Interviewer: A tyrosine in a loop of the target meets a cluster of binder side chains at this site. The target is a PEP-CTERM sorting domain-containing protein from Photobacterium: MKMSSKFRTVRTGLYVSGLLLSSASQAGLVDIFAFSSFFSPNNTDVYVDTPLDNYGIGYSDVPYNFVTSFTSALDGDNYGTLQWNIKNNTGSSFTDIQIVGVLDAVIDFYGDDDYAYNAGNSADSWEINDSYDLAGNFFYYGLALNNSVTQAFFSHGLALGFNISEFSHGSILSFTYTLKDNGPGLHLTDHYYTDLYFDGTYQVPEPGSLLLFTTLLFGAGVSLRRRLKINS

The starting design is an 87-residue minibinder: MKIIPEEKIQRVVEFFLYQGFLKFFKKNKIRDKEKVTAKIIKEDDDFVLAETSDGKYSVLAKLNKKTGSVEVFVYDKDGKLVFSDEF

Folding the sequences together gives this model.
């Protein structure tokens, strides 16, 4: 069987979807190699949006009718906030959905003496493991986190999981992640100078005027963000 | 042995092409970066080949049907294999 017709329909996953955000004039010791949001609207499909990576490549296979947006507000030391949003524009409502945010970070670029611990978190579940093992497990076995630590040194994935009971058509889920030099959070450290605490929460905006206002702000923010990053 | 549902194979192969490429850059300690994009130049149900916008690398990801793993290979501009991994 020849499958040449699929050859042209799979091009969308590798184009750069975002702007390089790590070009601050003063780089700290925390290196963020990637931030990924994994999304499952059912028990079988897993999608990923990686709007931030250290090389400006980007990746997303999230279906078009789930409208995503991303804002990075990190300082020159890579501390601050990441905001990831998803709107259900499919015409259908979903129940018992899963979202996992994964930060792939190192201290001092090499990461070979980094250790990671859970020093508290706001998510429903968590895991610290090799970032490739996390990603592989998500695609092969689904978005379950083990609430455990596996030390992976230069490839730590810091994962925070959220179980969301309802994702109605037209609604927005908003995830705010914090990267700080103090807790609480999933804690990455070189036990010397540098600490990173990664935590996250989500909001389900109320229907009506707040949802409409939030949608307009996200649209305007995304457009302005792209213009500013391209010219900076 | 890993088993990928047939309808998901292409997405999984593309994802691990992306992840394998990021891992290549991380392992080679590439830190200060001009923007680099990647463009798929050839693909089928069980493999994807991409080139970087700077012309320095090509990346192949393919399903090994015997093991169920996705193999990733990075080649330099001269066609030399400079990195490989398996997921």
């Amino acid at each position: 069987m020849k499958m040449s017709s699929k050859f042209r329909t799979v091009r969308t996953g590798l184009y750069v979807s975002g702007l390089l955000l790590s070009s601050a004039s003063q780089a700290g010791l925390v290196d963020i190699f990637a931030f990924s949001s994994f999304f499952s609207p059912n028990n079988t499909d897993v999608y990923v949006d990686t709007p931030l990576d250290n090389y400006g490549i980007g990746y997303s296979d999230v279906p078009y009718n789930f409208v995503t947006s991303f804002t990075s507000a990190l300082d020159g030391d890579n501390y601050g906030t990441l905001q990831w949003n998803i709107k259900n524009n499919t015409g259908s409502s979903f129940t018992d959905i899963q979202i996992v945010g994964v930060l792939d970070a190192v201290i001092d670029f090499y990461g070979d003496d980094d250790y990671a611990y859970n020093a508290g978190n706001s998510a429903d579940s968590w895991e610290i493991n090799d970032s490739y093992d996390l990603a592989g497990n998500f695609f092969y076995y689904g978005l379950a986190l083990n609430n455990s630590v596996t030390q992976a040194f230069f490839s730590h994935g810091l994962a925070l999981g959220f179980n969301i009971s309802e994702f109605s058509h037209g609604s927005i889920l908003s995830f705010t992640y914090t990267l700080k030099d103090n807790g609480p959070g999933l804690h990455l450290t070189d036990h010397y100078y540098t600490d990173l605490y990664f935590d996250g929460t989500y909001q389900v905006p109320e229907p009506g005027s707040l949802l409409l206002f939030t949608t307009l702000l996200f649209g305007a923010g995304v457009s302005l963000r792209r213009r500013l990053k391209i010219n900076s | 042995m890993k088993i990928i549902p047939e309808e998901k194979i292409q997405r999984v192969v593309e994802f691990f092409l992306y992840q394998g490429f990021l891992k290549f850059f991380k392992k080679n300690k590439i830190r200060d970066k001009e923007k680099v994009t990647a463009k798929i130049i050839k693909e089928d149900d069980d493999f994807v080949l991409a080139e970087t916008s700077d012309g320095k690398y090509s990346v192949l990801a393919k399903l090994n049907k015997k093991t169920g793993s996705v193999e990733v290979f990075v080649y330099d501009k001269d066609g030399k294999l400079v990195f490989s991994d398996e997921f």

How do they fit together?

Designer: The binder's first helix runs from the target's helical Phe139 and Tyr140 to that loop tyrosine, Tyr55. Every structure and outcome here is predicted, and none is measured. Each trial makes substitutions in the working design, the best binder so far, and is compared with it.

Interviewer: What happens with Gln19Glu and Ile40Arg?

Designer: The pair comes out behind in the prediction and is dropped. Gln19, in the binder's helix, grazes target Tyr132, while Ile40, in its first strand, rests against target Arg11. One arginine might repel the other, but the variant cannot be placed reliably, so the cause stays open.

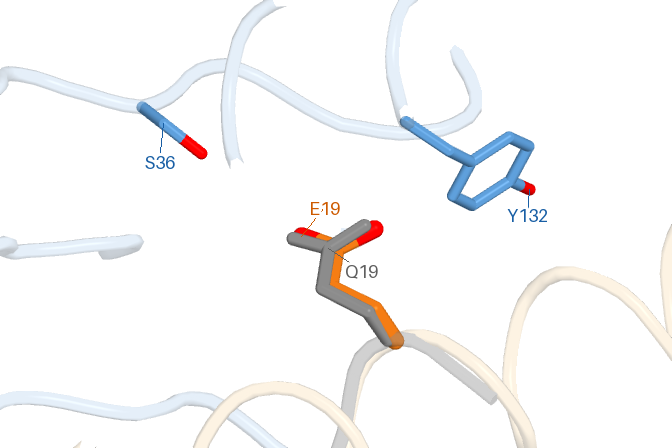
Gln19Glu near target Ser36 and Tyr132, with the old side chain gray, the new one orange and target residues blue. These views use one predicted model apiece and draw its polar contacts as dashes; a bond that most other predictions lack is treated as absent in the text.

Interviewer: And Val12Leu with Gly68Asp?

Designer: This is expected to enhance affinity, and both enter the working design. Helix residue Val12 touches target Phe139, whereas leucine also reaches Tyr140. Binder position 68, on a strand, gives up a faint contact with Tyr140. Fuller coverage of the aromatic patch is a plausible reason, though the pose shifts and neither substitution is tested alone.

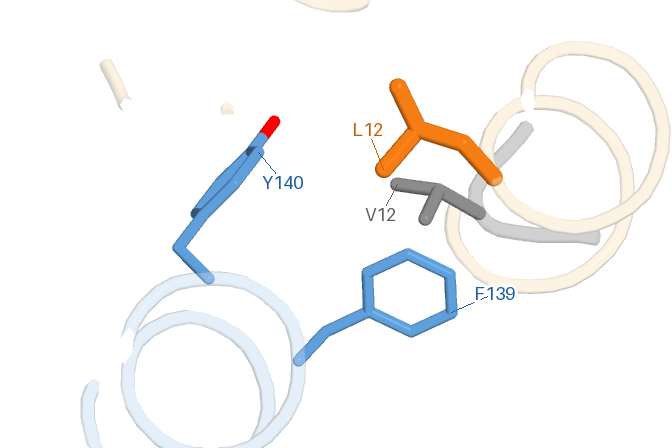
Val12Leu beside target Phe139 and Tyr140.

Interviewer: What about Lys23Tyr?

Designer: It falls far behind in the prediction. Lys23, in the binder's helix, lies against target Tyr132. Tyrosine keeps that contact, adds a backbone hydrogen bond to it and reaches target Phe154. But the binder shifts, losing contacts with target Tyr55, Gly56 and Ile57. The bulky ring seems to gain locally at that loop's expense.

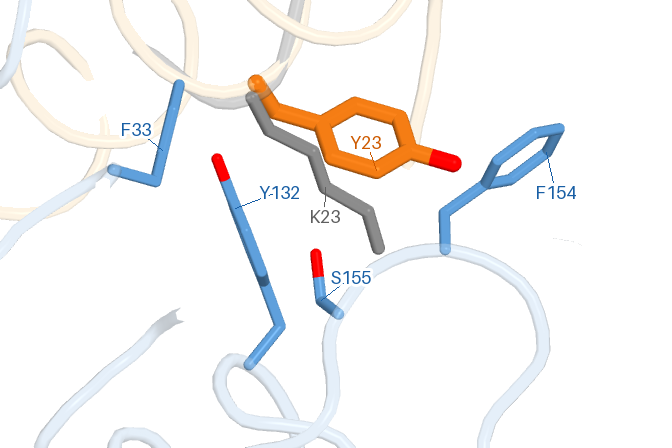
Lys23Tyr near target Tyr132 and Phe154, with the old binder laid onto the new pose.

Interviewer: How does Glu14Tyr fare?

Designer: It is expected to reduce affinity sharply. Helix residue Glu14 only brushes target Tyr59, and the variant has no dependable pose. The contacts don't explain so large a loss.

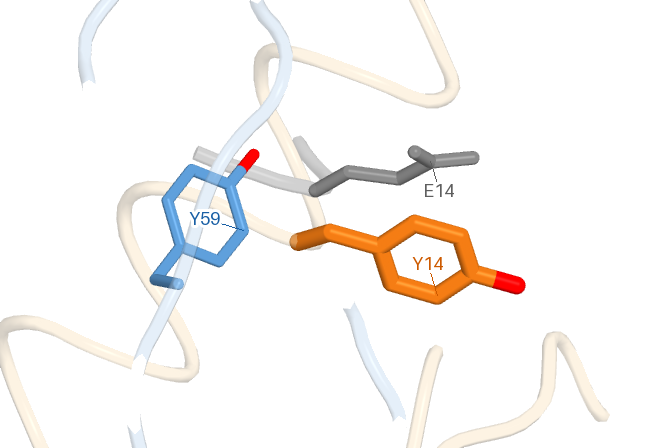
Glu14Tyr beside target Tyr59.

Interviewer: What does Phe25Leu do?

Designer: It comes out ahead in the prediction and is kept. Either side chain at this helix position meets target Tyr55, but the pose adjusts. Binder Phe21 now reaches Tyr55 as Leu22 leaves it. Binder Lys26 and Ile30 lose their backbone hydrogen bonds to Tyr55, with Ile30 bonding to target Asn54 instead. The smaller leucine may let the helix settle better around the tyrosine.

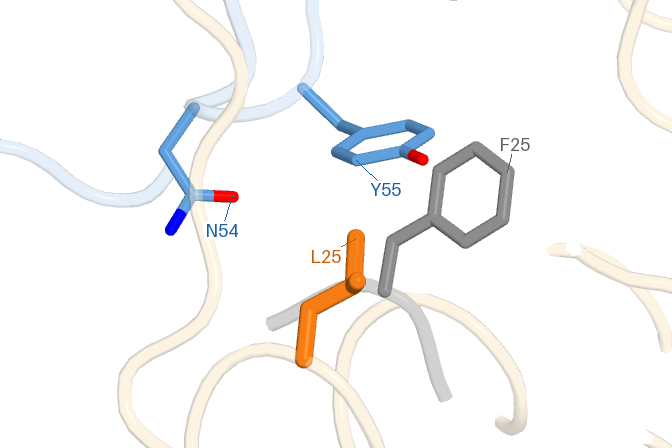
Phe25Leu beside target Asn54 and Tyr55.

Interviewer: Suppose Lys23Pro comes with Lys26Gln?

Designer: That trial lands far behind in the prediction, with no reliable pose. In the working design, Lys23 meets target Tyr132, while Lys26 lies along target Phe33 and Phe154 and forms a salt bridge with Asp104. Proline could distort the helix, and glutamine lacks the charge for that bridge, so either could be responsible.

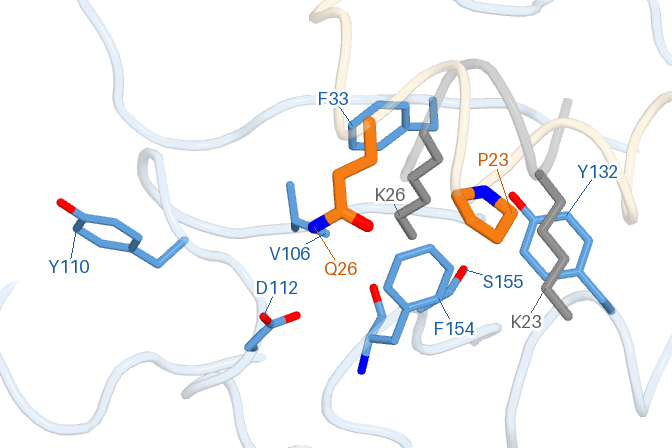
Lys26Gln and Lys23Pro near target Phe33, Tyr132 and Phe154, with the variant laid onto the earlier design's pose.

Interviewer: And Phe15Val with Glu43Ser?

Designer: Predicted affinity is essentially unchanged, so the working design stays. Helix residue Phe15 sits among target Phe38, Val48, Ala135 and Phe139. Valine, in a shifted pose, touches Tyr59 and Phe139. Binder strand position 43 has no stable contact either way. Binder Phe16 newly reaches Phe139, which may offset the missing ring.

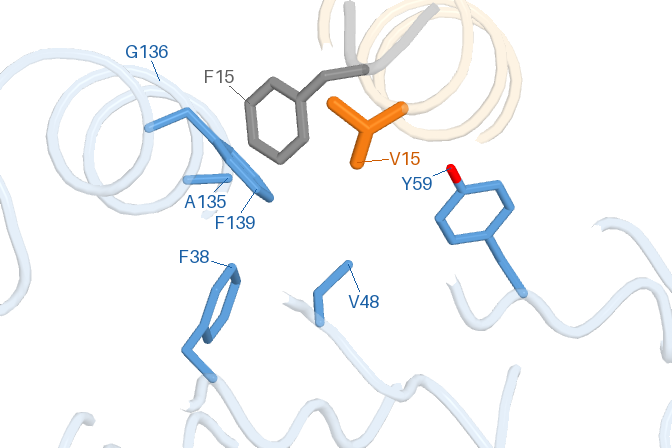
Phe15Val among target Phe38, Val48, Tyr59, Ala135 and Phe139.

Interviewer: What about Tyr18Thr and Glu34Asp?

Designer: Together they are expected to reduce affinity greatly. Tyr18, in the binder's helix, lies against target Thr50, Gly58 and Tyr59 and hydrogen-bonds to Asp53. Threonine retains only Tyr59. Binder loop position 34 skims target Tyr55 before and after, so the likelier cause is losing the ring and its far-reaching hydroxyl.

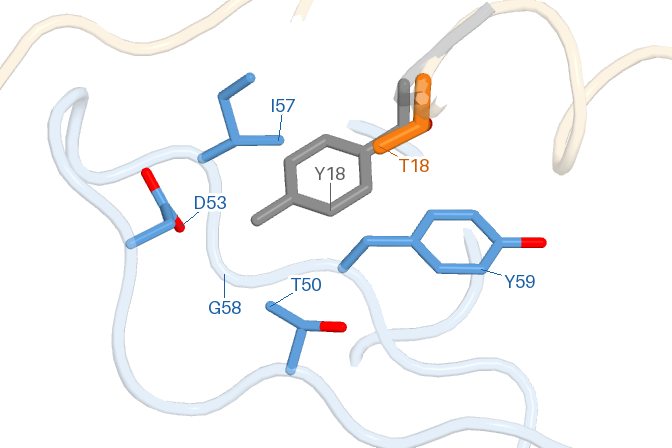
Tyr18Thr among target Thr50, Asp53, Gly58 and Tyr59.

Interviewer: And Tyr18Ser with Asp54Asn?

Designer: The prediction puts this far behind and finds no trustworthy pose. Serine is presumably too short to replace Tyr18. The binder's loop residue Asp54 hydrogen-bonds to target Tyr55 in the working design, so that substitution may contribute too.

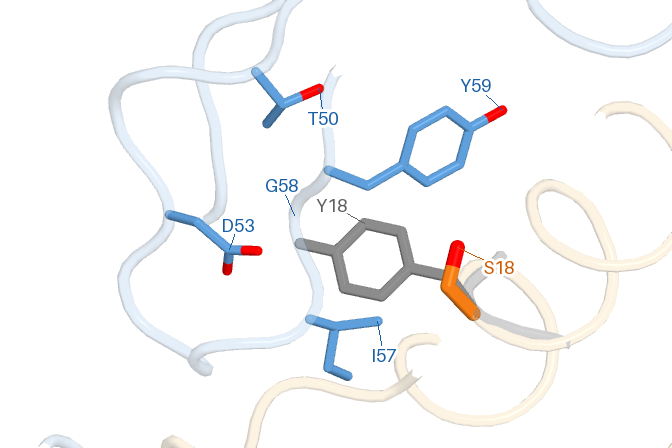
Tyr18Ser among target Thr50, Asp53, Gly58 and Tyr59.

Interviewer: How do Phe16Tyr and Lys29Gln compare?

Designer: They come out behind in the prediction. Helix residue Phe16 rests on target Gly136 and Tyr140, and tyrosine trades that packing for a hydrogen bond to the Gly136 backbone. In the binder's loop, Gln29 firms up marginal contacts with target Phe109 and Tyr110, hydrogen-bonding to the latter. The pose shifts, however, and binder Lys8 loses its salt bridge to target Asp45. The new bonds apparently don't repay the losses.

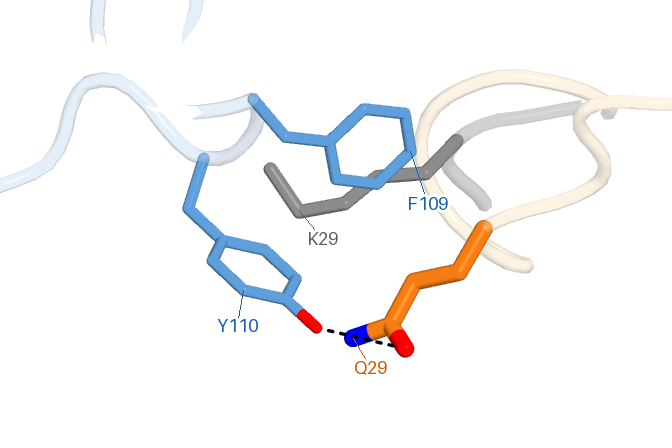
Lys29Gln beside target Phe109 and Tyr110.

Interviewer: What happens with Asp32Asn and Asp54Asn?

Designer: A large reduction in affinity is expected. Binder loop residue Asp32 pairs its backbone with that of target Asn54 and leans on Tyr55, whereas Asn32 only grazes that target loop. Binder position 54 loses its hydrogen bond to Tyr55, and the pose moves. This trial alone cannot separate the two effects.

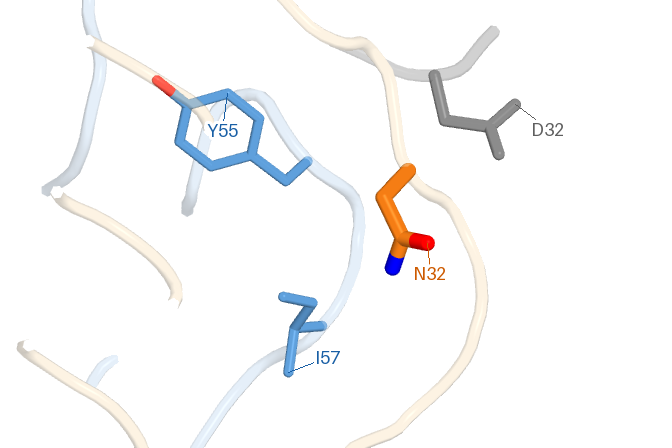
Asp32Asn near target Tyr55 and Ile57.

Interviewer: And Asp32Asn with Lys35Pro?

Designer: This pair comes out ahead in the prediction and joins the working design. Asn32 keeps the aspartate's contacts with target Asn54 and Tyr55. Pro35, like the lysine, hardly meets target Gly56, while binder Asp54 gains packing against Tyr55. Proline may stiffen the binder's loop, though its effect isn't isolated. Since Asn32 is tolerated here, Asp54Asn looks the likelier culprit in the previous trial.

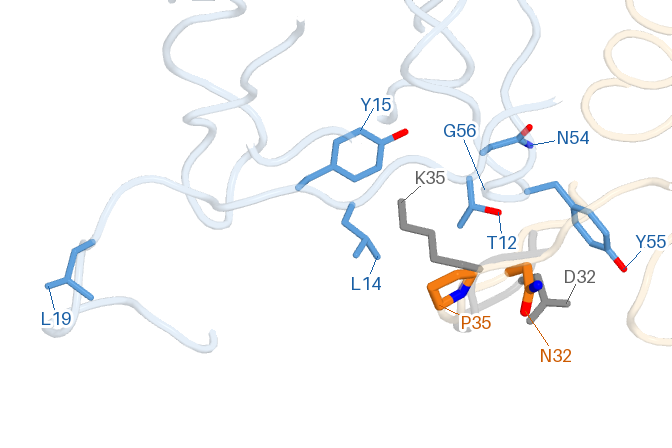
Asp32Asn and Lys35Pro near target Asn54, Tyr55 and Gly56.

Interviewer: What about Lys23Tyr combined with Asp54Asn?

Designer: It is expected to reduce affinity steeply. Tyr23 touches target Tyr132 as lysine does, but binder position 54 loses both its hydrogen bond and its packing with target Tyr55. The pose shifts, and binder Phe21 leaves Tyr55 too. Neutral asparagine may be a poorer hydrogen-bond acceptor here, though Lys23Tyr is already damaging alone.

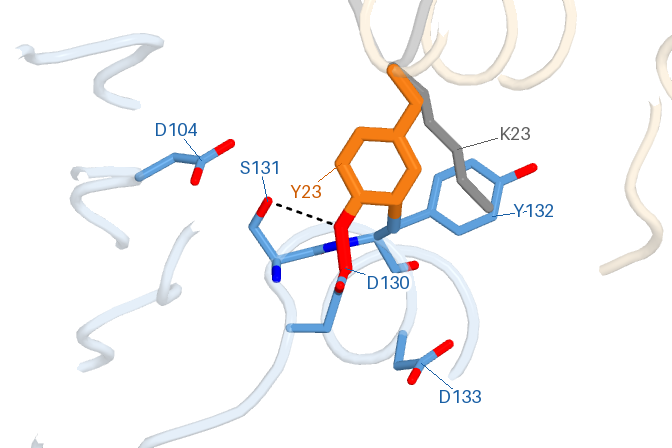
Lys23Tyr near target Asp104, Ser131 and Tyr132.

Interviewer: How do Phe16Ile and Phe21Tyr fare?

Designer: These helix substitutions fall behind in the prediction. Ile16 loses the phenylalanine's hold on target Gly136 and Tyr140. Tyr21 keeps target Ile57 but not Tyr55, and the pose shifts. Lost packing at either patch could account for the result.

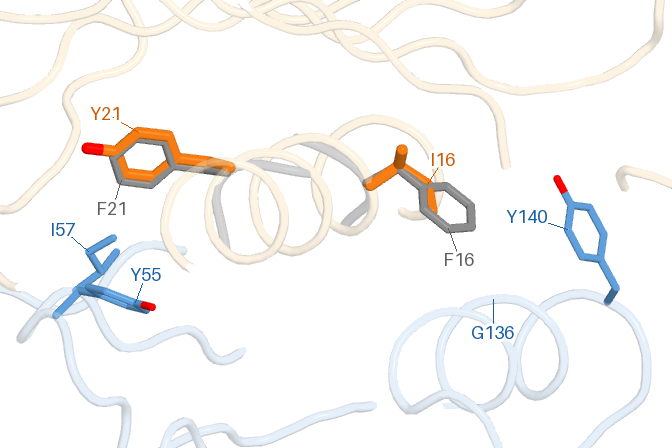
Phe21Tyr and Phe16Ile with target Tyr55, Ile57, Gly136 and Tyr140.

Interviewer: And Glu43Trp with Tyr57Met?

Designer: They come out far behind in the prediction. Both sit on binder strands. Position 43 merely swaps a glancing contact with target Ile230 for one with Phe7. Binder Tyr57 rests against target Tyr55, while methionine finds no lasting partner, and binder Phe21 and Ile30 also stop packing there as the pose moves. Loosening the enclosure of Tyr55 may be the main cost.

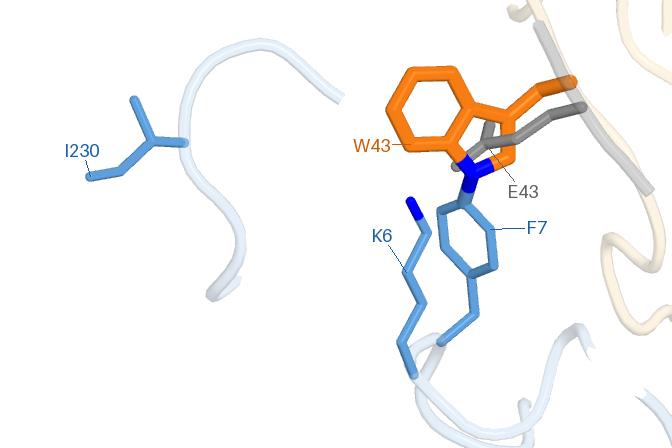
Glu43Trp near target Lys6, Phe7 and Ile230.

Interviewer: Which design is best overall?

Designer: The one carrying Val12Leu, Gly68Asp, Phe25Leu, Asp32Asn and Lys35Pro. It comes out far ahead of the start in the prediction, with a confidently modelled interface: MKIIPEEKIQRLVEFFLYQGFLKFLKKNKIRNKEPVTAKIIKEDDDFVLAETSDGKYSVLAKLNKKTDSVEVFVYDKDGKLVFSDEF

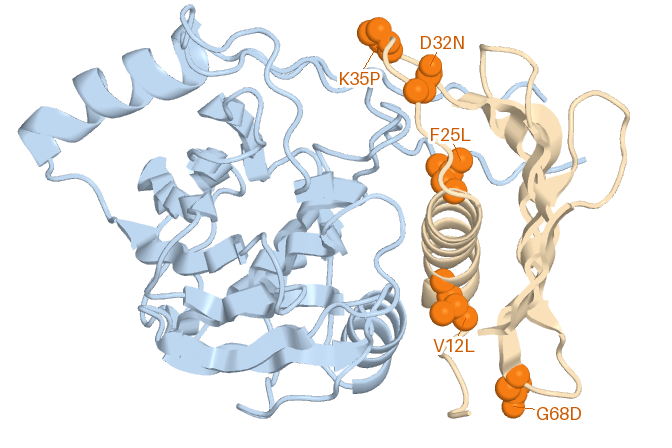
The whole final complex, with the target pale blue, the binder pale orange and side chains that differ from the start as orange spheres.

Interviewer: So what does this target want from a binder?

Designer: The predictions favor enclosing target Tyr55 with binder Phe21, Leu25, Ile30 and Tyr57, plus a hydrogen bond from Asp54. Leucine beats phenylalanine at 25, and a loop carrying Asn32 and Pro35 suits backbone pairing with target Asn54.

Along the binder's helix, they favor hydrophobic Leu12 and Phe16 at the target's Phe139 and Tyr140 patch, tyrosine at 18 reaching target Asp53, and lysine at 23. Positive side chains at 8, 11 and 26 pair with target Asp45, Asp61 and Asp104. Position 15 appears to tolerate a smaller hydrophobic residue.

They argue most directly against tyrosine at binder positions 14 and 23. From paired substitutions, and so less certainly, they also discourage shortening Tyr18, replacing Phe16 or Tyr57, neutralizing Asp54 or Lys26, and putting proline in the helix. An added local contact seems a poor trade when it loosens the hold on the target's Tyr55 loop.